# A nanobody against a secreted protein

## The starting design and how it sits

The target is a secreted protein, or possibly one domain of it, and the binder is a nanobody (VHH).

Target sequence: MKRVVFLLGIFISTASNAQSITTHRYNCGEFRLEMIENSMSKINGEFVTSQKIAALGSGGMKMDMTLMPASNGKMYGFEYIHPDGSKKRWLNVELIRRDMDAPRLIGSFDCKKISD

Starting design: QVQLVESGGGVVQPGRSLRLSCAASGSSGRIAVMGWYRQAPGKQRELVASIKSSDGKTNYADSVKGRFTISRDNSKNTMYLQMNSLKPEDTAVYYCYAMYRKIFGPGNYEDTYYWGQGTQVTVSS

In silico complex, binder last:
């Protein structure tokens, strides 16, 4: 069976040749995360400014993102975690401070899939 | 680090053409996807066109099908967007986009995503 669409080039199967862009949506506390196939993700409707995805075993993944929301201009870090073999997934959120301190943790929020 | 350098933006009259270029530099691996997004004032950024390296498959927004053509010169890591029959509705900042993939072994990968700085396209009557 196919893995979740954010997995690496394993999604080279013929199904992806005919498919429109697939999006998976989650509510993670106050944050709405949209993961778009082969694209940057959106958080609360804004495309992230950076994104890196790494595998966690054969079925899990970690996604690191940054965003500077238009509303306040502060840089936020987002870490989405879906461990291999787990049904749980969550989003860690931090305020990134440039002056010299470690980032300030805002919170850790369970993610719930939003139906299409 | 990967850098995406855009060129070809400008101001043109309706019905004219522009060609955007995006050169990827500093790449030390495989660029798996390249493409263009655009953002008009007051609107969400939207996909315009993309091209996969693995099979050359393209995607286009419905609003540009038949008018825009994306292509890639793999020998130069450069992507082009030919924009024909430009309309005022095409006015936006156009962002080059790339996904860079590293594979360390079976099921062991890193995908890193980059935006360009954007180039303004203005179609003015």
């Amino acid at each position: 069976m196919k893995r979740v669409v954010f997995l690496l080039g394993i999604f080279i199967s013929t199904a992806s040749n005919a498919q429109s862009i697939t999006t998976h949506r989650y509510n993670c506390g106050e944050f709405r995360l949209e993961m778009i196939e082969n694209s940057m993700s959106k958080i609360n409707g804004e495309f992230v400014t950076s994104q890196k995805i790494a595998a966690l075993g054969s079925g899990g993944m970690k996604m690191d993102m940054t965003l500077m929301p238009a509303s306040n201009g502060k840089m936020y870090g987002f870490e989405y975690i879906h461990p291999d073999g787990s049904k749980k997934r969550w989003l860690n959120v931090e305020l990134i401070r440039r002056d010299m301190d470690a980032p300030r943790l805002i919170g850790s929020f369970d993610c719930k899939k939003i139906s299409d | 680090q990967v850098q995406l350098v855009e060129s070809g933006g400008g101001v043109v009259q309706p019905g004219r053409s522009l060609r955007l270029s995006c050169a990827a530099s500093g790449s030390s691996g495989r660029i798996a996807v390249m493409g263009w997004y655009r953002q008009a004032p007051g609107k969400q950024r939207e996909l315009v066109a993309s091209i996969k390296s693995s099979d050359g498959k393209t995607n286009y927004a419905d609003s540009v099908k038949g008018r825009f053509t994306i292509s890639r010169d793999n020998s130069k890591n450069t992507m082009y967007l030919q924009m024909n029959s430009l309309k005022p509705e095409d006015t936006a900042v156009y962002y080059c986009y790339a996904m860079y993939r590293k594979i360390f072994g079976p099921g062991n990968y890193e995908d890193t995503y980059y935006w360009g700085q954007g180039t303004q396209v203005t179609v003015s009557s």

Residues are numbered sequentially along each chain, not by an antibody scheme. Every effect comes from comparing predicted complexes, so structures and outcomes alike are computed rather than measured.

The binder's CDR3 lies alongside a target strand, with Tyr109, Asp111 and Tyr113 forming backbone hydrogen bonds to the target's Ala55, Ile53 and Gln51, respectively. Between them, Glu110 makes a salt bridge to target Lys52. Just past the loop, framework Trp115 rests against target Met40 and Thr49.

A target loop offers a second surface. Its Asn38 lies against binder Val33 and makes a hydrogen bond through its backbone with binder Tyr97. Framework Tyr37 hydrogen-bonds to target Ser39 and leans on target Phe47. Elsewhere, Lys57 of CDR2 meets target Asn17.

Each design is made from, and compared with, the best one so far, called the baseline.

## Contacts across the CDR loops

Design 1 makes the replacement V33I in CDR1, and the binder is expected to bind about as tightly as before. Valine and isoleucine both sit against target Asn38, and the extra methyl group finds no new partner. The baseline keeps Val33.

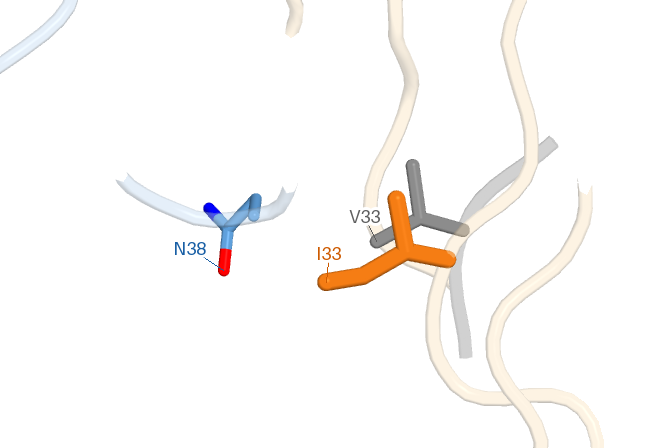
V33I beside target Asn38, with the old side chain in gray, the new one in orange and the target in blue. In every panel, a dashed line is a polar contact in that particular model; a bond that most other predictions lack is treated as absent in the text.

Design 2 combines D55G in CDR2 with E110D in CDR3, and the predicted effect on affinity is detrimental. Asp55 only grazes target Asn17, and glycine has no steady contact. Asp110 keeps the salt bridge to target Lys52 but, one methylene shorter than glutamate, no longer touches target Ala54. Either the shorter reach or a more flexible CDR2 could be responsible, and neither replacement is kept.

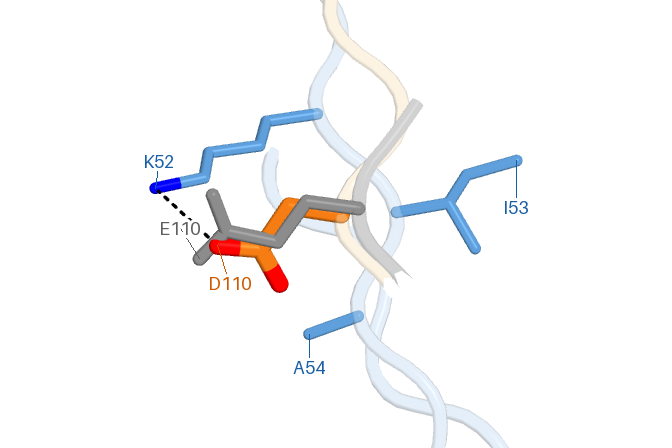
E110D with target Lys52, Ile53 and Ala54.

Design 3, the CDR1 variant R30S, is predicted to bind the target more tightly than the baseline. Neither arginine nor serine makes a lasting contact with the target here, so the contacts do not explain the gain. Ser30 joins the baseline.

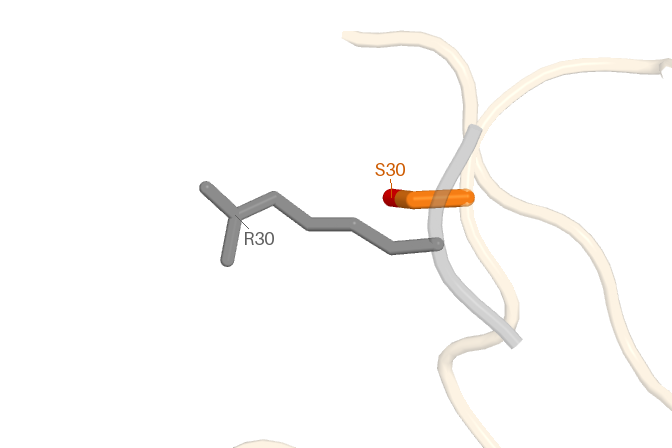
R30S, with no target residue near enough to be drawn.

Design 4 pairs K57D in CDR2 with E110D, and its modelled binding strength is far lower than the baseline's. Lys57 brushes target Asn17 and Gln19, whereas aspartate brushes only Gln19. At binder position 110, both acids touch target Lys52 and form the salt bridge. These small contact changes leave the charge reversal at 57 as a plausible cause, but E110D appears in both losing pairs and may share the cost. Both replacements are dropped.

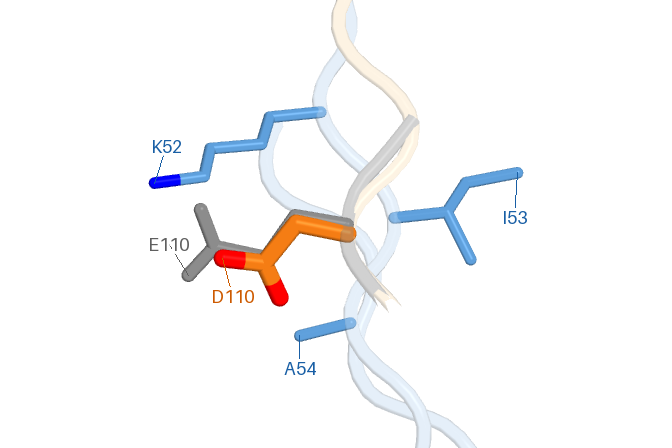
E110D, as made alongside K57D, with target Lys52, Ile53 and Ala54.

If Y109F is made in CDR3, as in design 5, binding is predicted to be poorer. Phenylalanine lies against target Ala55 and keeps the backbone hydrogen bond to it, just as tyrosine does. The missing hydroxyl appears to matter, although the contacts do not show why. Tyr109 stays.

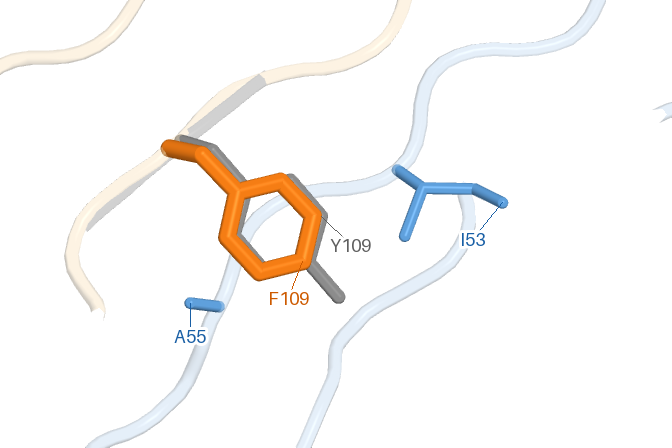
Y109F with target Ile53 and Ala55.

In design 6, T58I in CDR2 renders the modelled binder stickier toward the target. Thr58 shares a backbone hydrogen bond with target Gln19, while Ile58 only skims that residue. Isoleucine keeps threonine's branched shape and is more hydrophobic, which might suit the local fold, but the contacts themselves offer no reason for a gain. Ile58 is carried forward with Ser30.

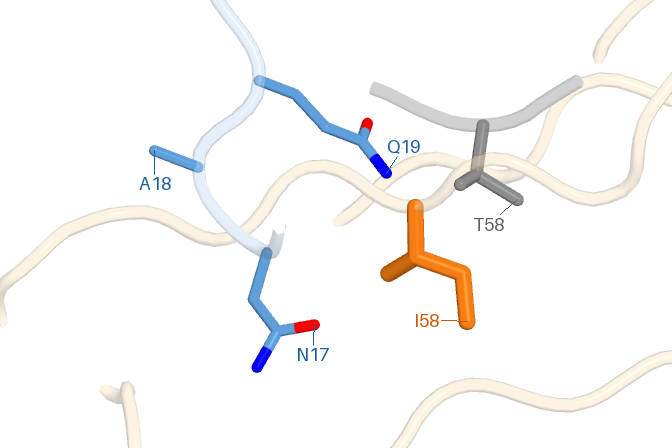
T58I with target Asn17, Ala18 and Gln19.

## CDR3 along the target strand

With Y113F, design 7 is expected to bind much less tightly. Tyr113 nestles among target Ser39, Met40, Gln51 and Ile53 and pairs with the backbone of Gln51. Phenylalanine retains only Ser39 and Met40, and the binder shifts on the target. Binder Tyr109 loses both its hydrogen bond and its packing with target Ala55, and Glu110 loses its salt bridge.

In the shifted pose, framework Gln44, Arg45 and Leu47 reach target Gly45, Lys42 and Ile21, respectively, without making up the loss. A reasonable inference is that the Tyr113 hydroxyl helps hold CDR3 in its strand-paired position, though it has no evident hydrogen-bond partner on the target. The baseline is unchanged.

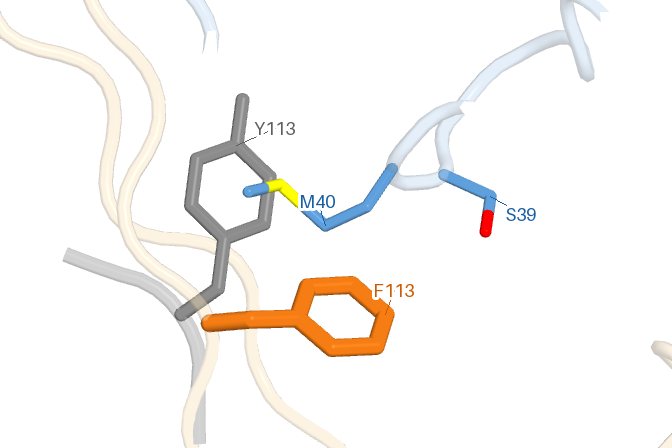
Y113F with target Ser39 and Met40, the old binder laid onto the new pose.

Design 8 carries E110F, and the computed effect on affinity is strongly detrimental. Glutamate both lies against target Lys52 and pairs with its positive charge. Phenylalanine touches Lys52 and adds target Ala54, but cannot form a salt bridge. Extra nonpolar contact seems a poor substitute for that charge pairing, and Glu110 remains.

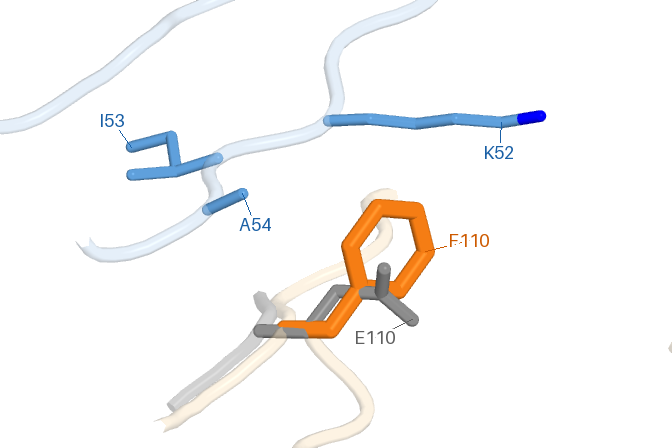
E110F with target Lys52, Ile53 and Ala54.

Design 9, the Y109S variant, should by prediction bind less tightly than the baseline. In this baseline, Tyr109 rests on target Ile53 and Ala55. Serine preserves the backbone hydrogen bond to Ala55 but gives up the packing, probably because it is too small to cover these nonpolar side chains. The replacement is set aside.

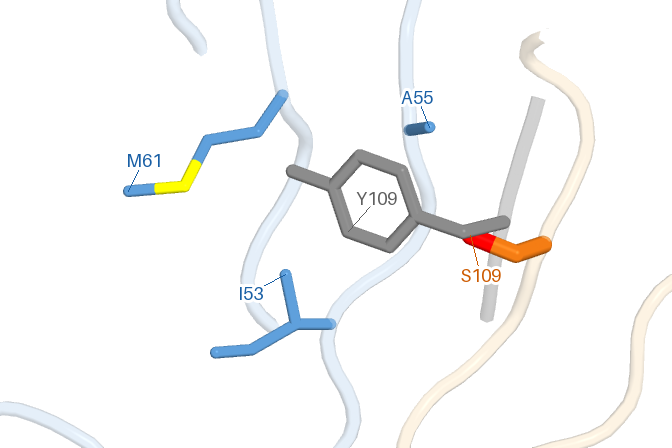
Y109S with target Ile53, Ala55 and Met61.

For design 10, with D111G, predicted binding strength is far lower than for the baseline. Both residues make the same backbone hydrogen bond to target Ile53, so no lost contact accounts for the drop. Glycine allows the backbone much more freedom, which may make this stretch costlier to order against the target, and the loss of negative charge could also contribute. Glycine is not adopted.

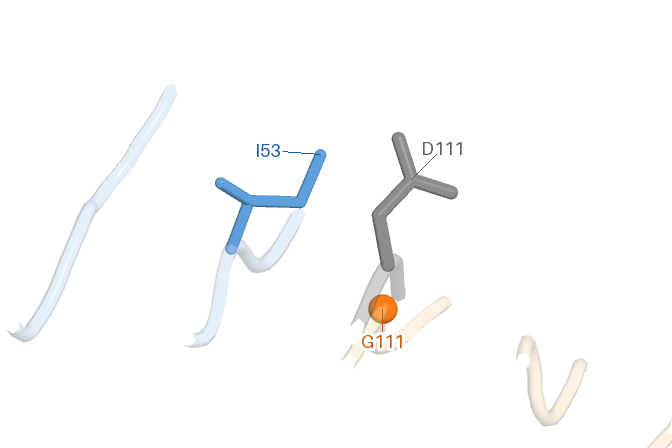
D111G with target Ile53.

When Y114R is made in design 11, binding is expected to be poorer. Tyrosine and arginine each make only glancing contact with target Met40, and the differences appear elsewhere. Binder Tyr113 comes away from target Ile53, and Trp115 from target Thr49. In exchange, binder Leu47 meets target Ile21, and Tyr113 gains a hydrogen bond to the backbone of target Ser39. Tyr114 may therefore serve by positioning its aromatic neighbours, and it is retained.

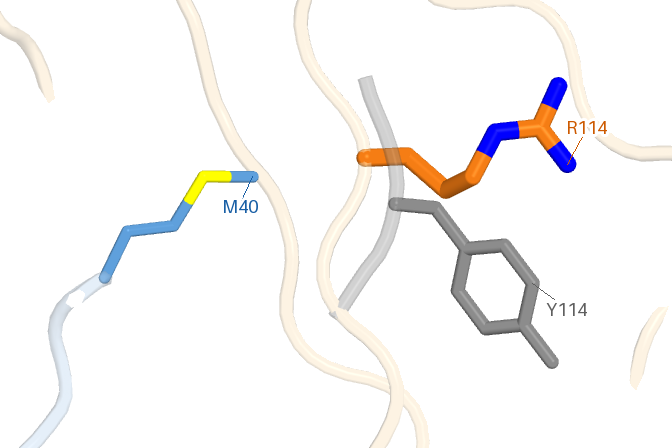
Y114R with target Met40.

In design 12, Y109E leaves the modelled binder less sticky toward the target. Like serine, glutamate holds the backbone hydrogen bond to target Ala55 while losing tyrosine's packing against Ile53 and Ala55. A charged side chain is presumably a poor match for this nonpolar patch. Since phenylalanine also falls short, the preference seems to be for the whole tyrosine, ring and hydroxyl together, and the baseline keeps it.

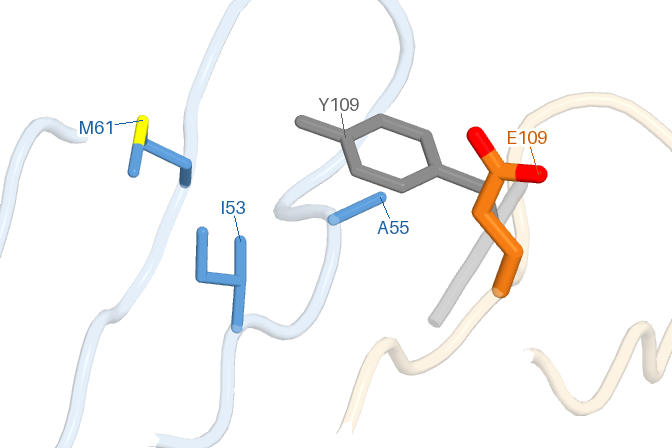
Y109E with target Ile53, Ala55 and Met61.

## The target loop around Asn38 and Ser39

With Y97W at the base of CDR3, design 13 is expected to bind less tightly. Tyr97 hydrogen-bonds to the backbone of target Asn38. Tryptophan lays its larger ring against Asn38 and Ser39 but lacks that bond. This suggests that a well-placed polar group is worth more here than added surface, and Tyr97 stays.

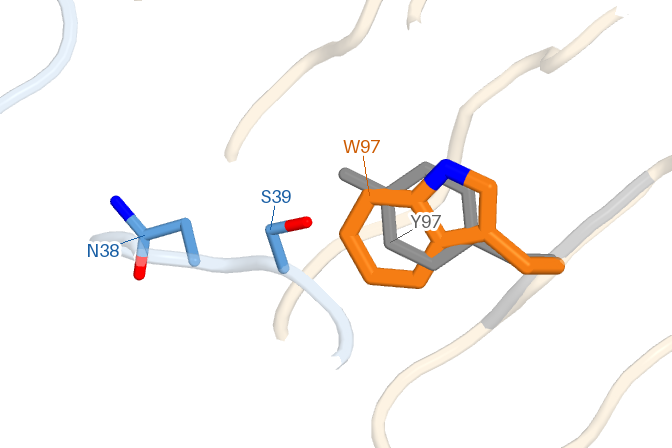
Y97W with target Asn38 and Ser39, the old binder laid onto the new pose.

Design 14 combines I31T in CDR1 with S50R in CDR2, and the predicted effect on affinity is beneficial. Position 31 has no steady target contact before or after, and neither does Ser50. Arg50, however, extends along target Ile21 and hydrogen-bonds to target Ser39 and to the backbone of Glu37 and Asn38.

Arginine's long chain can span a gap that serine cannot, and its guanidinium group is well suited to donating hydrogen bonds to a loop's exposed oxygens. S50R is thus the likelier source of the gain, although no design separates it from I31T. Both enter the baseline.

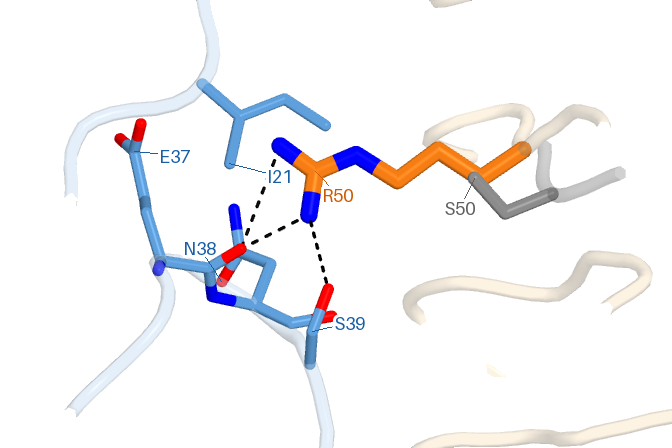
S50R with target Ile21, Glu37, Asn38 and Ser39.

## The middle of the strand pairing

If D111E is made in CDR3, as in design 15, binding is predicted to be better. The backbone hydrogen bond to target Ile53 persists, and binder Arg50 loses its bond to the backbone of target Asn38, so the contacts do not explain the improvement. Glutamate generally favors a strand conformation more than aspartate or glycine does, a possible reason that also fits the result for D111G. Glu111 is carried forward.

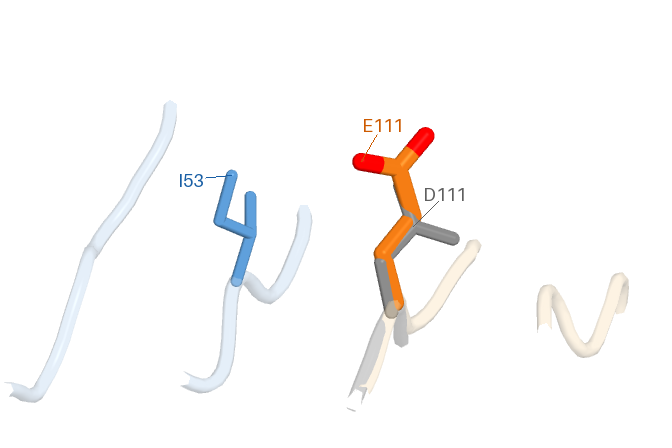
D111E with target Ile53.

In design 16, T112L in CDR3 makes the modelled binder about as sticky toward the target as the baseline. Threonine lightly touches target Gln51 and Lys52. Leucine sits more firmly against Lys52, but binder Tyr109 loses contact with target Ile53. The changes may offset one another, and the baseline keeps Thr112.

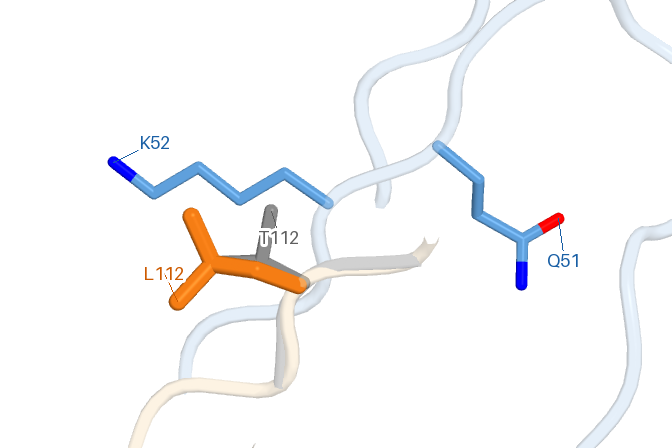
T112L with target Gln51 and Lys52.

## The interface as a whole

The best overall is design 15, which carries R30S, I31T, S50R, T58I and D111E. It is predicted to bind far better than the starting design, and its interface is modelled with confidence.

Final design: QVQLVESGGGVVQPGRSLRLSCAASGSSGSTAVMGWYRQAPGKQRELVARIKSSDGKINYADSVKGRFTISRDNSKNTMYLQMNSLKPEDTAVYYCYAMYRKIFGPGNYEETYYWGQGTQVTVSS

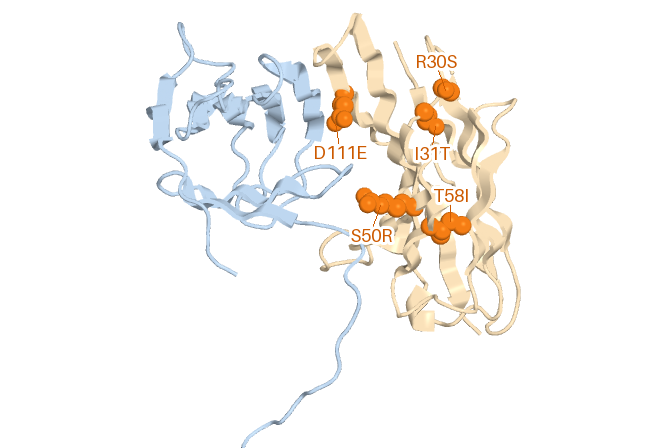
The whole final complex, with the target in pale blue, the binder in pale orange and the side chains that differ from the start as orange spheres.

Against this target, the predictions favor a CDR3 that pairs its backbone with the target strand from Gln51 to Ala55. On the binder, that means tyrosine at 109 over target Ile53 and Ala55, glutamate at 110 opposite target Lys52, and glutamate in preference to aspartate at 111. Tyrosine at 113 bridges the target's strand and loop, with Tyr114 apparently in support. Framework Tyr37, Arg45 and Trp115 surround target Phe47, though these positions are untested.

At the target loop from Glu37 to Ser39, the predictions favor side chains that can reach it with hydrogen bonds: binder Tyr97 and probably Arg50, which is tested only alongside Thr31. They also prefer serine at binder position 30 and isoleucine at 58, for reasons the contacts leave open. Larger aliphatic side chains at 33 and 112 bring no expected benefit.

The single replacements most strongly disfavored remove the hydroxyl at 113, trade the acid at 110 for an aromatic ring, or put glycine at 111. Pairing E110D with D55G is also disfavored, and pairing it with K57D strongly so. Even conservative aromatic swaps at 97, 109 and 113 are best avoided, since the predictions prefer tyrosine at each.